# Substitutions in a nanobody against an antibiotic biosynthesis monooxygenase

The target is an antibiotic biosynthesis monooxygenase from Chloroflexota.

Target sequence: MYIVVVHSHIQPEHVERFREVTVENAEASRREAGCVRFDVIQQADDPTRFTFIEMFKSKEDGARHLETSHFTKWLEEAVPLMTEPRTRVIYQDVSLT

Starting nanobody, numbered sequentially along the chain: QVQLVETGGGLVQPGGSLRLSCTASGFTFGKDYMRWVRQAPGKGLEWLSGIWWDEPDGTYADSVKGRFTISRDNAKNTLYLQMNSLQPDDTAVYFCAADADIRDPSSGRLVAFDYWGQGTQVTVSS

Predicted starting complex, target first:
């Protein structure tokens, strides 16, 4: 299991656009054969902060995700809406539902 | 001006080895994802291997796993591909590429860039 947690900080005037483009990418990502989970959550008390919980069957499946057209589109549309480069941290499962 | 330059291609006999290098200029390695992609004659692009700046090991396509090893030296802004046990089917133009988020100093805007080198020819033939 390959688990990636991504954090993004979005310019306040672009939050709605970011939500739209990110939902599109998340829906397409969940259709990838190697994708187990692709959740998008927004911080309840700060709407400019988003977290993605991405789970793939393998690290190679995570790499295949980066080659998809939906991810490439998301980069082009979403990165300019960010205040700073997004972060990623790799996790190991301890207890999953 | 960002530039990626591949070197190390050439002619090699089946079973031989080559080491490709990809040196970046105008771009300081940072939080980025770099990869090797090849294009065989008359074929489309085939992703081979990729590596994140902060991960010690790369990932590989099934076609090259166990034969190819990706590595990077962030201090030298250089990406490597060690290719062993080369076969005629490995004949292709090999490209390095980098995905990076770059702040445009004139506008202050963050932009996702996908940079590609010009490629280096690898020919595996008797």
């Amino acid at each position: 299991m390959y688990i990636v947690v991504v954090h993004s900080h979005i310019q306040p005037e672009h939050v709605e656009r970011f939500r739209e483009v990110t939902v599109e990418n998340a829906e397409a990502s969940r259709r990838e054969a190697g994708c187990v989970r692709f959740d998008v959550i927004q911080q309840a008390d700060d709407p400019t902060r988003f977290t993605f919980i991405e789970m793939f069957k393998s690290k190679e499946d995570g790499a295949r995700h980066l080659e998809t057209s939906h991810f490439t589109k998301w980069l082009e549309e979403a990165v300019p809406l960010m205040t700073e480069p997004r972060t990623r941290v790799i996790y190991q499962d301890v207890s999953l539902t | 001006q960002v530039q990626l330059v591949e070197t190390g291609g050439g002619l090699v006999q089946p079973g031989g080895s080559l080491r490709l290098s990809c040196t970046a200029s105008g771009f300081t390695f940072g939080k980025d994802y770099m990869r090797w992609v090849r294009q065989a004659p008359g074929k489309g692009l085939e992703w081979l291997s990729g590596i994140w700046w902060d991960e010690p090991d790369g990932t590989y396509a099934d076609s090259v796993k166990g034969r190819f090893t990706i590595s990077r030296d962030n201090a030298k802004n250089t990406l490597y591909l060690q290719m062993n046990s080369l076969q005629p089917d490995d004949t292709a133009v090999y490209f390095c590429a980098a995905d990076a988020d770059i702040r445009d100093p004139s506008s202050g805007r963050l932009v996702a860039f996908d940079y590609w080198g010009q490629g280096t020819q690898v020919t595996v033939s008797s």

All structures and binding changes described here are computational predictions, and none has been checked by experiment.

1. What would you expect if I102V and F113M were applied to the starting binder? Expect stronger binding. Neither CDR3 position touches the target steadily, before or after. Binder Glu55 gains packing against target Tyr2, so the effect may be indirect, and neither substitution can be credited alone. This variant becomes the parent sequence.

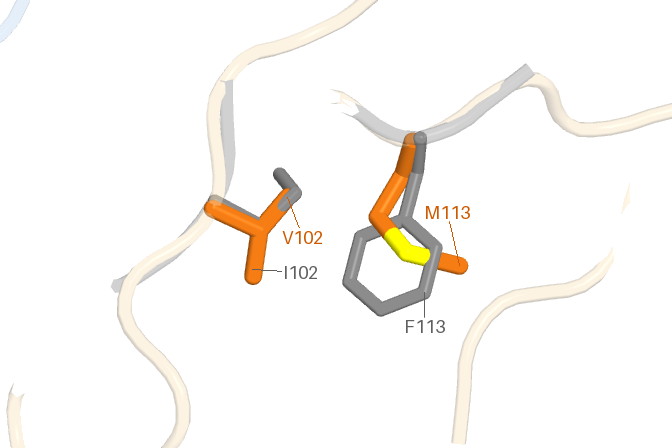
I102V and F113M, with old side chains gray and new ones orange; target residues, blue in close-ups, are too distant to be drawn here. These views use one predicted model apiece and draw its polar contacts as dashes; the discussion ignores those that don't recur across predictions.

2. Would A112L hurt the binder's grip? Yes, it is predicted to weaken binding greatly. In CDR3, Ala112 rests against the target's helical residues Leu75 and Val79, and leucine meets the same pair. The chemistry stays hydrophobic, so the likely problem is too much bulk.

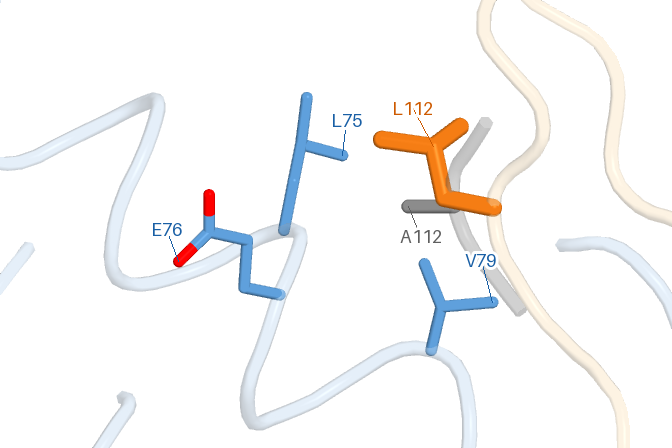
A112L beside target Leu75, Glu76 and Val79.

3. Which label fits D99L: beneficial, detrimental or neutral? Beneficial, by prediction. Asp99 in CDR3 has no lasting target contact, whereas leucine reaches target Leu75. A nonpolar side chain plausibly suits this hydrophobic surface better than a carboxylate does. D99L joins the parent sequence.

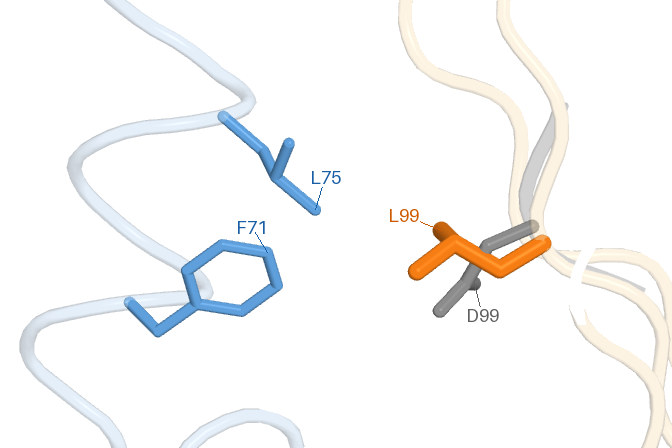
D99L with target Phe71 and Leu75.

4. What does W52F do to the strength of the complex? Nothing notable in the model. Both rings at this CDR2 position lie against target Leu66 and Arg88, suggesting that the smaller one covers enough surface. The parent sequence keeps Trp52.

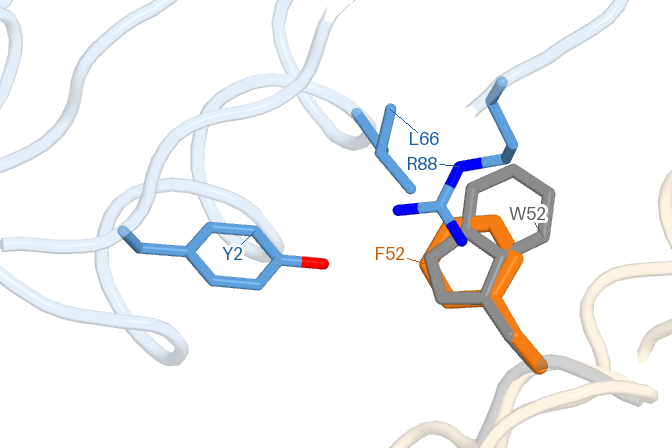
W52F near target Tyr2, Leu66 and Arg88.

5. Is binding worse or better with R109L and A112G, both in CDR3? Predicted binding is far worse. Position 109 only grazes the target with either residue. Gly112 merely brushes target Leu75, Glu76 and Val79, giving up alanine's packing. Binder Asp54, Thr59 and Leu99 also lose their respective contacts with target Arg88, Ala63 and Leu75, though binder Arg35 gains packing against target Glu67. The missing methyl group is a plausible cause, but this variant does not isolate it.

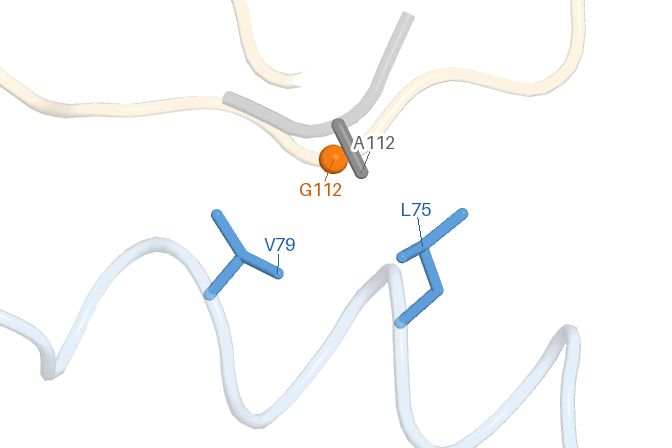
A112G against target Leu75 and Val79.

6. What is your verdict on R35G: a help, a hindrance or neither? A large hindrance to predicted binding. Arg35 in CDR1 forms a salt bridge with Glu67 on a target helix, which glycine cannot do. That loss probably matters, although the variant cannot be placed reliably on the target.

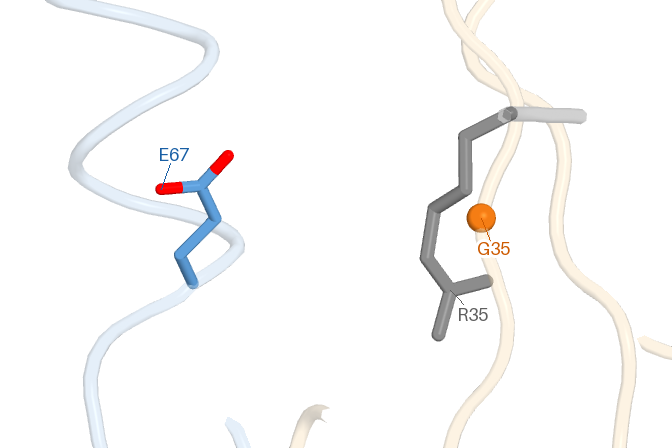
R35G with target Glu67.

7. What would you expect from D101V together with V111L in CDR3? Expect roughly unchanged binding. Val101 keeps aspartate's contact with target Val79 but exchanges a salt bridge to target Arg86 for packing against Pro85. Binder residue 111 stays at the fringe, skimming target Val79 and now Pro80. New packing may offset the lost charge pair. Neither substitution is kept.

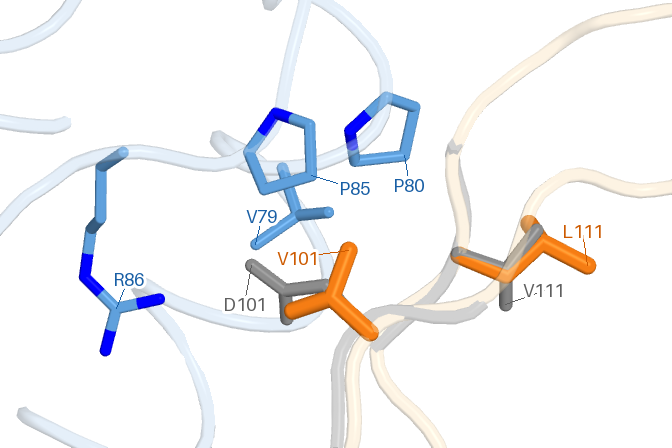
D101V and V111L among target Val79, Pro80, Pro85 and Arg86.

8. Would D54W loosen the binder's hold? Yes, modelled binding weakens. Asp54 in CDR2 pairs with Arg88 on a target strand, while tryptophan leans on target Ile90 instead. Binder Glu55 also loses its bridge to that arginine. The large ring may fit this loop poorly, so the lost bridges need not be the cause.

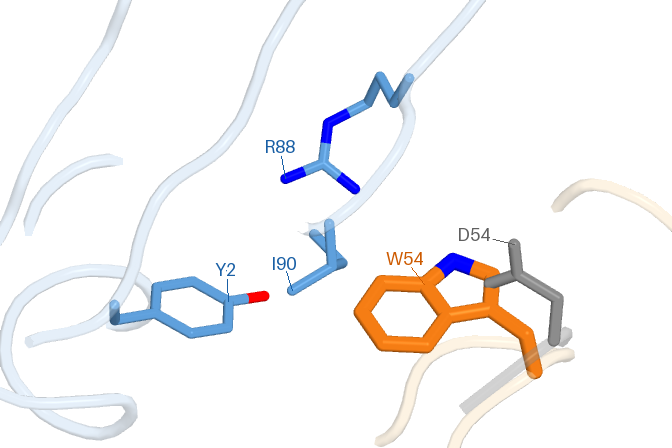
D54W near target Tyr2, Arg88 and Ile90.

9. Is R35L with D57N beneficial, detrimental or neutral? Strongly detrimental in the prediction, with no dependable binding geometry. In the parent sequence, Arg35 pairs with target Glu67, and Asp57 in CDR2 makes a backbone hydrogen bond to target Lys59. Losing the charge at binder position 35 would explain both this result and R35G, but D57N may contribute.

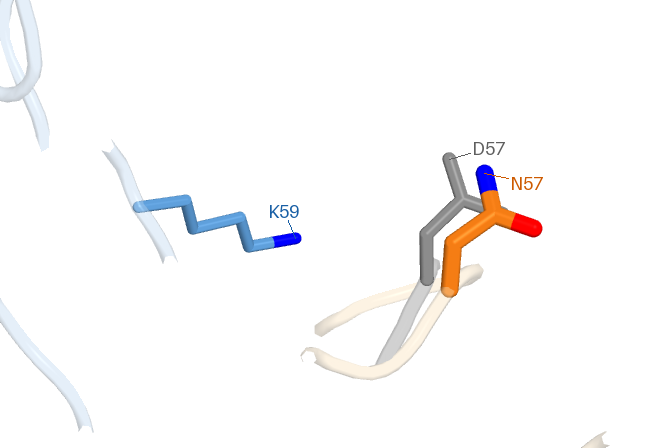
D57N near target Lys59, with the variant laid onto the earlier design's pose.

10. What do E55R and R109Q do to the strength of the complex? Computed strength changes little, although the binder sits differently. Glu55 in CDR2 bridges to target Lys59 and Arg88, hydrogen-bonds to Tyr2 and touches Ile90; Arg55 pairs with target Glu60 instead. Binder residue 109 moves from grazing target Pro80 to resting on Val89. The new contacts may compensate for the old, and the parent sequence is unchanged.

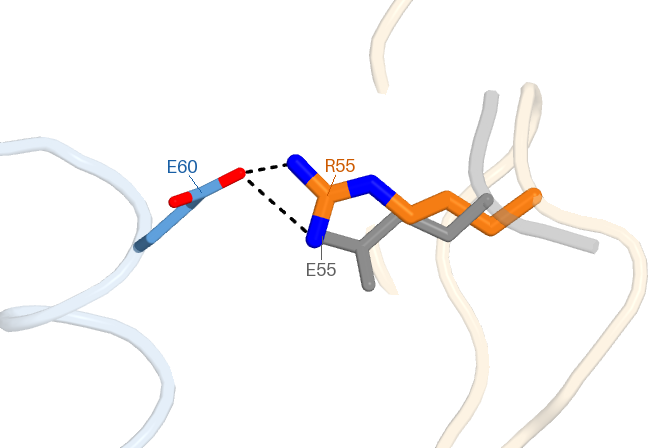
E55R near target Glu60, with the old binder laid onto the new pose.

11. Is binding worse or better with W52Y? Neither, according to the model. Tyrosine preserves the contacts with target Leu66 and Arg88, as phenylalanine does, so any of the three aromatic rings appears to serve. The binder retains Trp52.

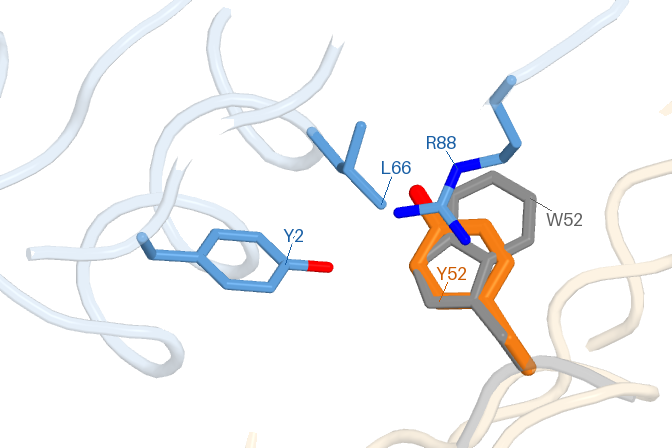
W52Y beside target Tyr2, Leu66 and Arg88.

12. Would you call E55D a help, a hindrance or neither? A help to predicted binding. The shorter acid keeps the salt bridge to target Lys59 but lets go of Tyr2, Arg88 and Ile90, and binder Asp54 loses its bridge to target Arg88. These contacts do not explain the gain. E55D enters the parent sequence.

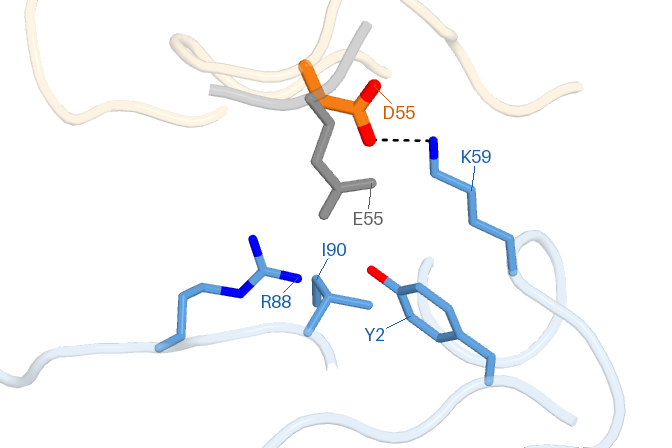
E55D with target Tyr2, Lys59, Arg88 and Ile90.

13. What would you expect if L110V were applied? Expect weaker binding. Both side chains at this CDR3 position meet target Val79 and the loop residues Glu84 and Pro85. The decline comes even though binder Leu99 gains contact with target Phe71, and binder Asp101 with target Pro85 and the Arg86 backbone. Valine, which branches nearer the backbone, may fit less snugly.

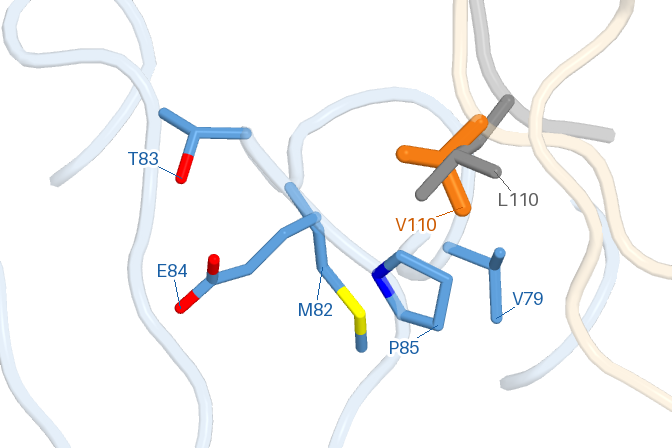
L110V among target Val79, Met82, Thr83, Glu84 and Pro85.

14. Would R35K hurt the binder's grip? No, binding is predicted to hold steady. Lysine preserves the salt bridge with target Glu67 and also lies against it, supporting the idea that positive charge is what matters here. The parent sequence keeps Arg35.

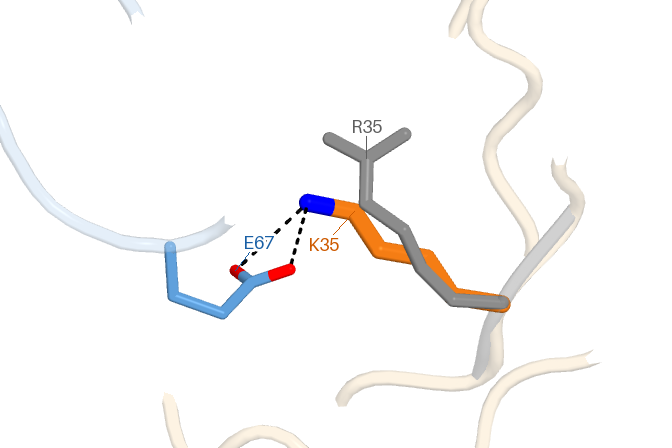
R35K beside target Glu67.

15. Which label suits T59H with A112I: beneficial, detrimental or neutral? Severely detrimental, as computed. In the parent sequence, Thr59 of CDR2 nestles against target Lys59, Glu60 and Ala63, and binder Ala112 against target Leu75 and Val79. The variant has no trustworthy placement. Crowding at binder position 112 would echo A112L, but both side chains grow and either could be responsible.

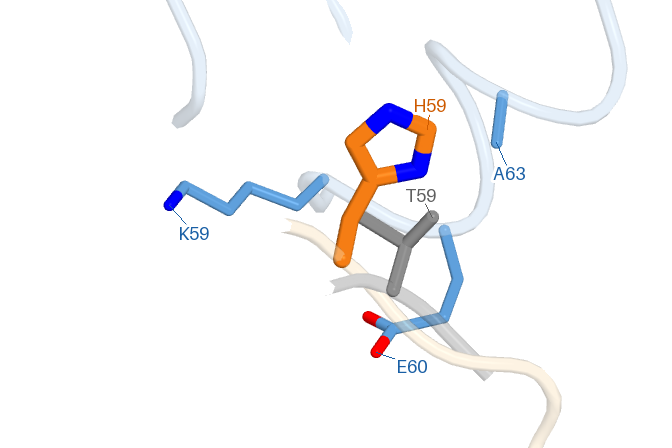
T59H with target Lys59, Glu60 and Ala63.

16. What does Y33M do to the strength of the complex? It weakens the modelled complex sharply. Tyr33 in CDR1 contacts target Leu66, and so does methionine, leaving the loss unexplained by contacts alone. The rigid ring may supply a shape that a flexible chain cannot.

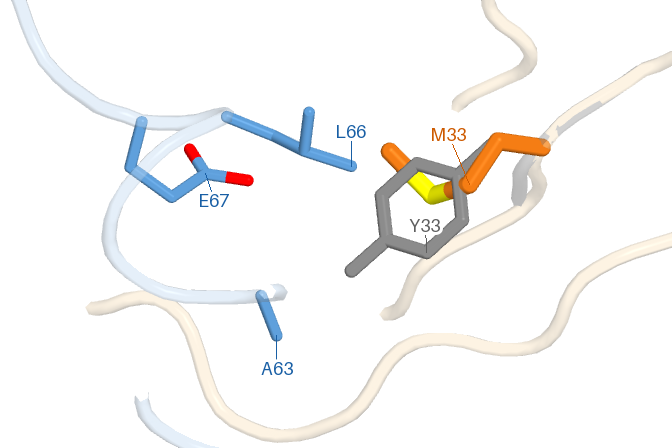
Y33M near target Ala63, Leu66 and Glu67.

17. Is binding worse or better with L110I? Worse, by prediction. Isoleucine still meets target Val79, Glu84 and Pro85, but binder Asp101 loses its packing against target Val79. Isoleucine matches leucine in size and branches like valine, so shape is the likelier cause.

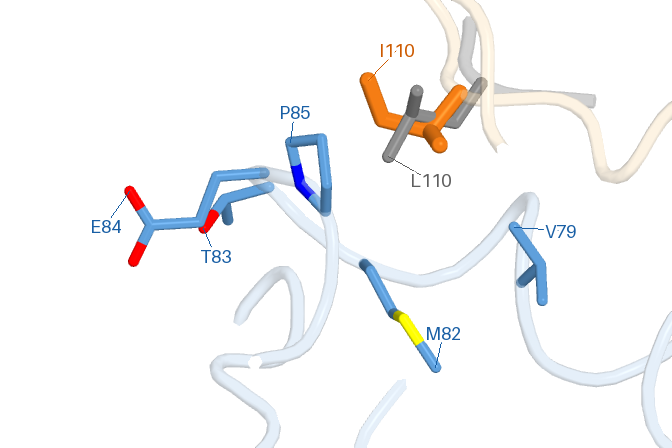
L110I among target Val79, Met82, Thr83, Glu84 and Pro85.

The best design overall carries E55D, D99L, I102V and F113M. It is predicted to bind far better than the starting nanobody, and its interface is modelled with confidence.

Final sequence: QVQLVETGGGLVQPGGSLRLSCTASGFTFGKDYMRWVRQAPGKGLEWLSGIWWDDPDGTYADSVKGRFTISRDNAKNTLYLQMNSLQPDDTAVYFCAALADVRDPSSGRLVAMDYWGQGTQVTVSS

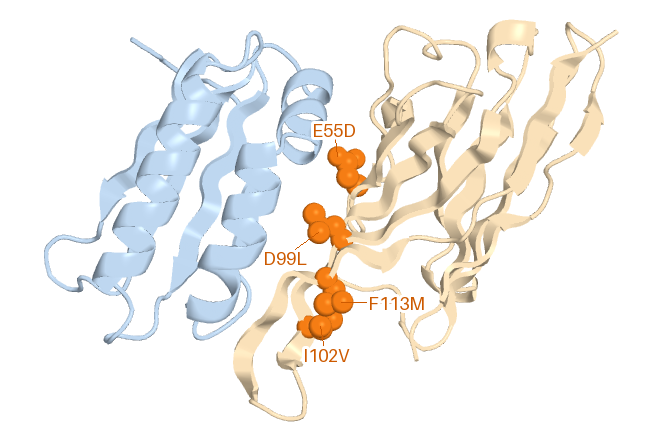
The final complex, with the target pale blue, the binder pale orange and side chains that differ from the start as orange spheres.

Along the target's helical surface from Lys59 to Glu67, the predictions favor complementary charges and aromatic packing. Binder position 35 needs arginine or lysine opposite target Glu67, and aspartate outperforms glutamate at binder position 55, opposite target Lys59. Against target Leu66, the binder does best with Tyr33 and accepts tryptophan, phenylalanine or tyrosine at 52. Binder Trp47, Asp57, Thr59, Tyr60, Asp62 and Lys65 also meet this surface, though none is varied alone.

Around target Leu75, Val79 and Pro85, the predictions favor closely fitted nonpolar side chains in CDR3: leucine at 99 and 110, and alanine at 112. Binder Asp101 and Arg103 add polar contacts to the neighboring target loop, although the Asp101 salt bridge appears replaceable.

In the binder, the predictions argue against removing the charge at 35, replacing the ring at 33 with methionine, placing tryptophan at 54, or using valine or isoleucine at 110. They also disfavor added bulk at 112, and possibly glycine there.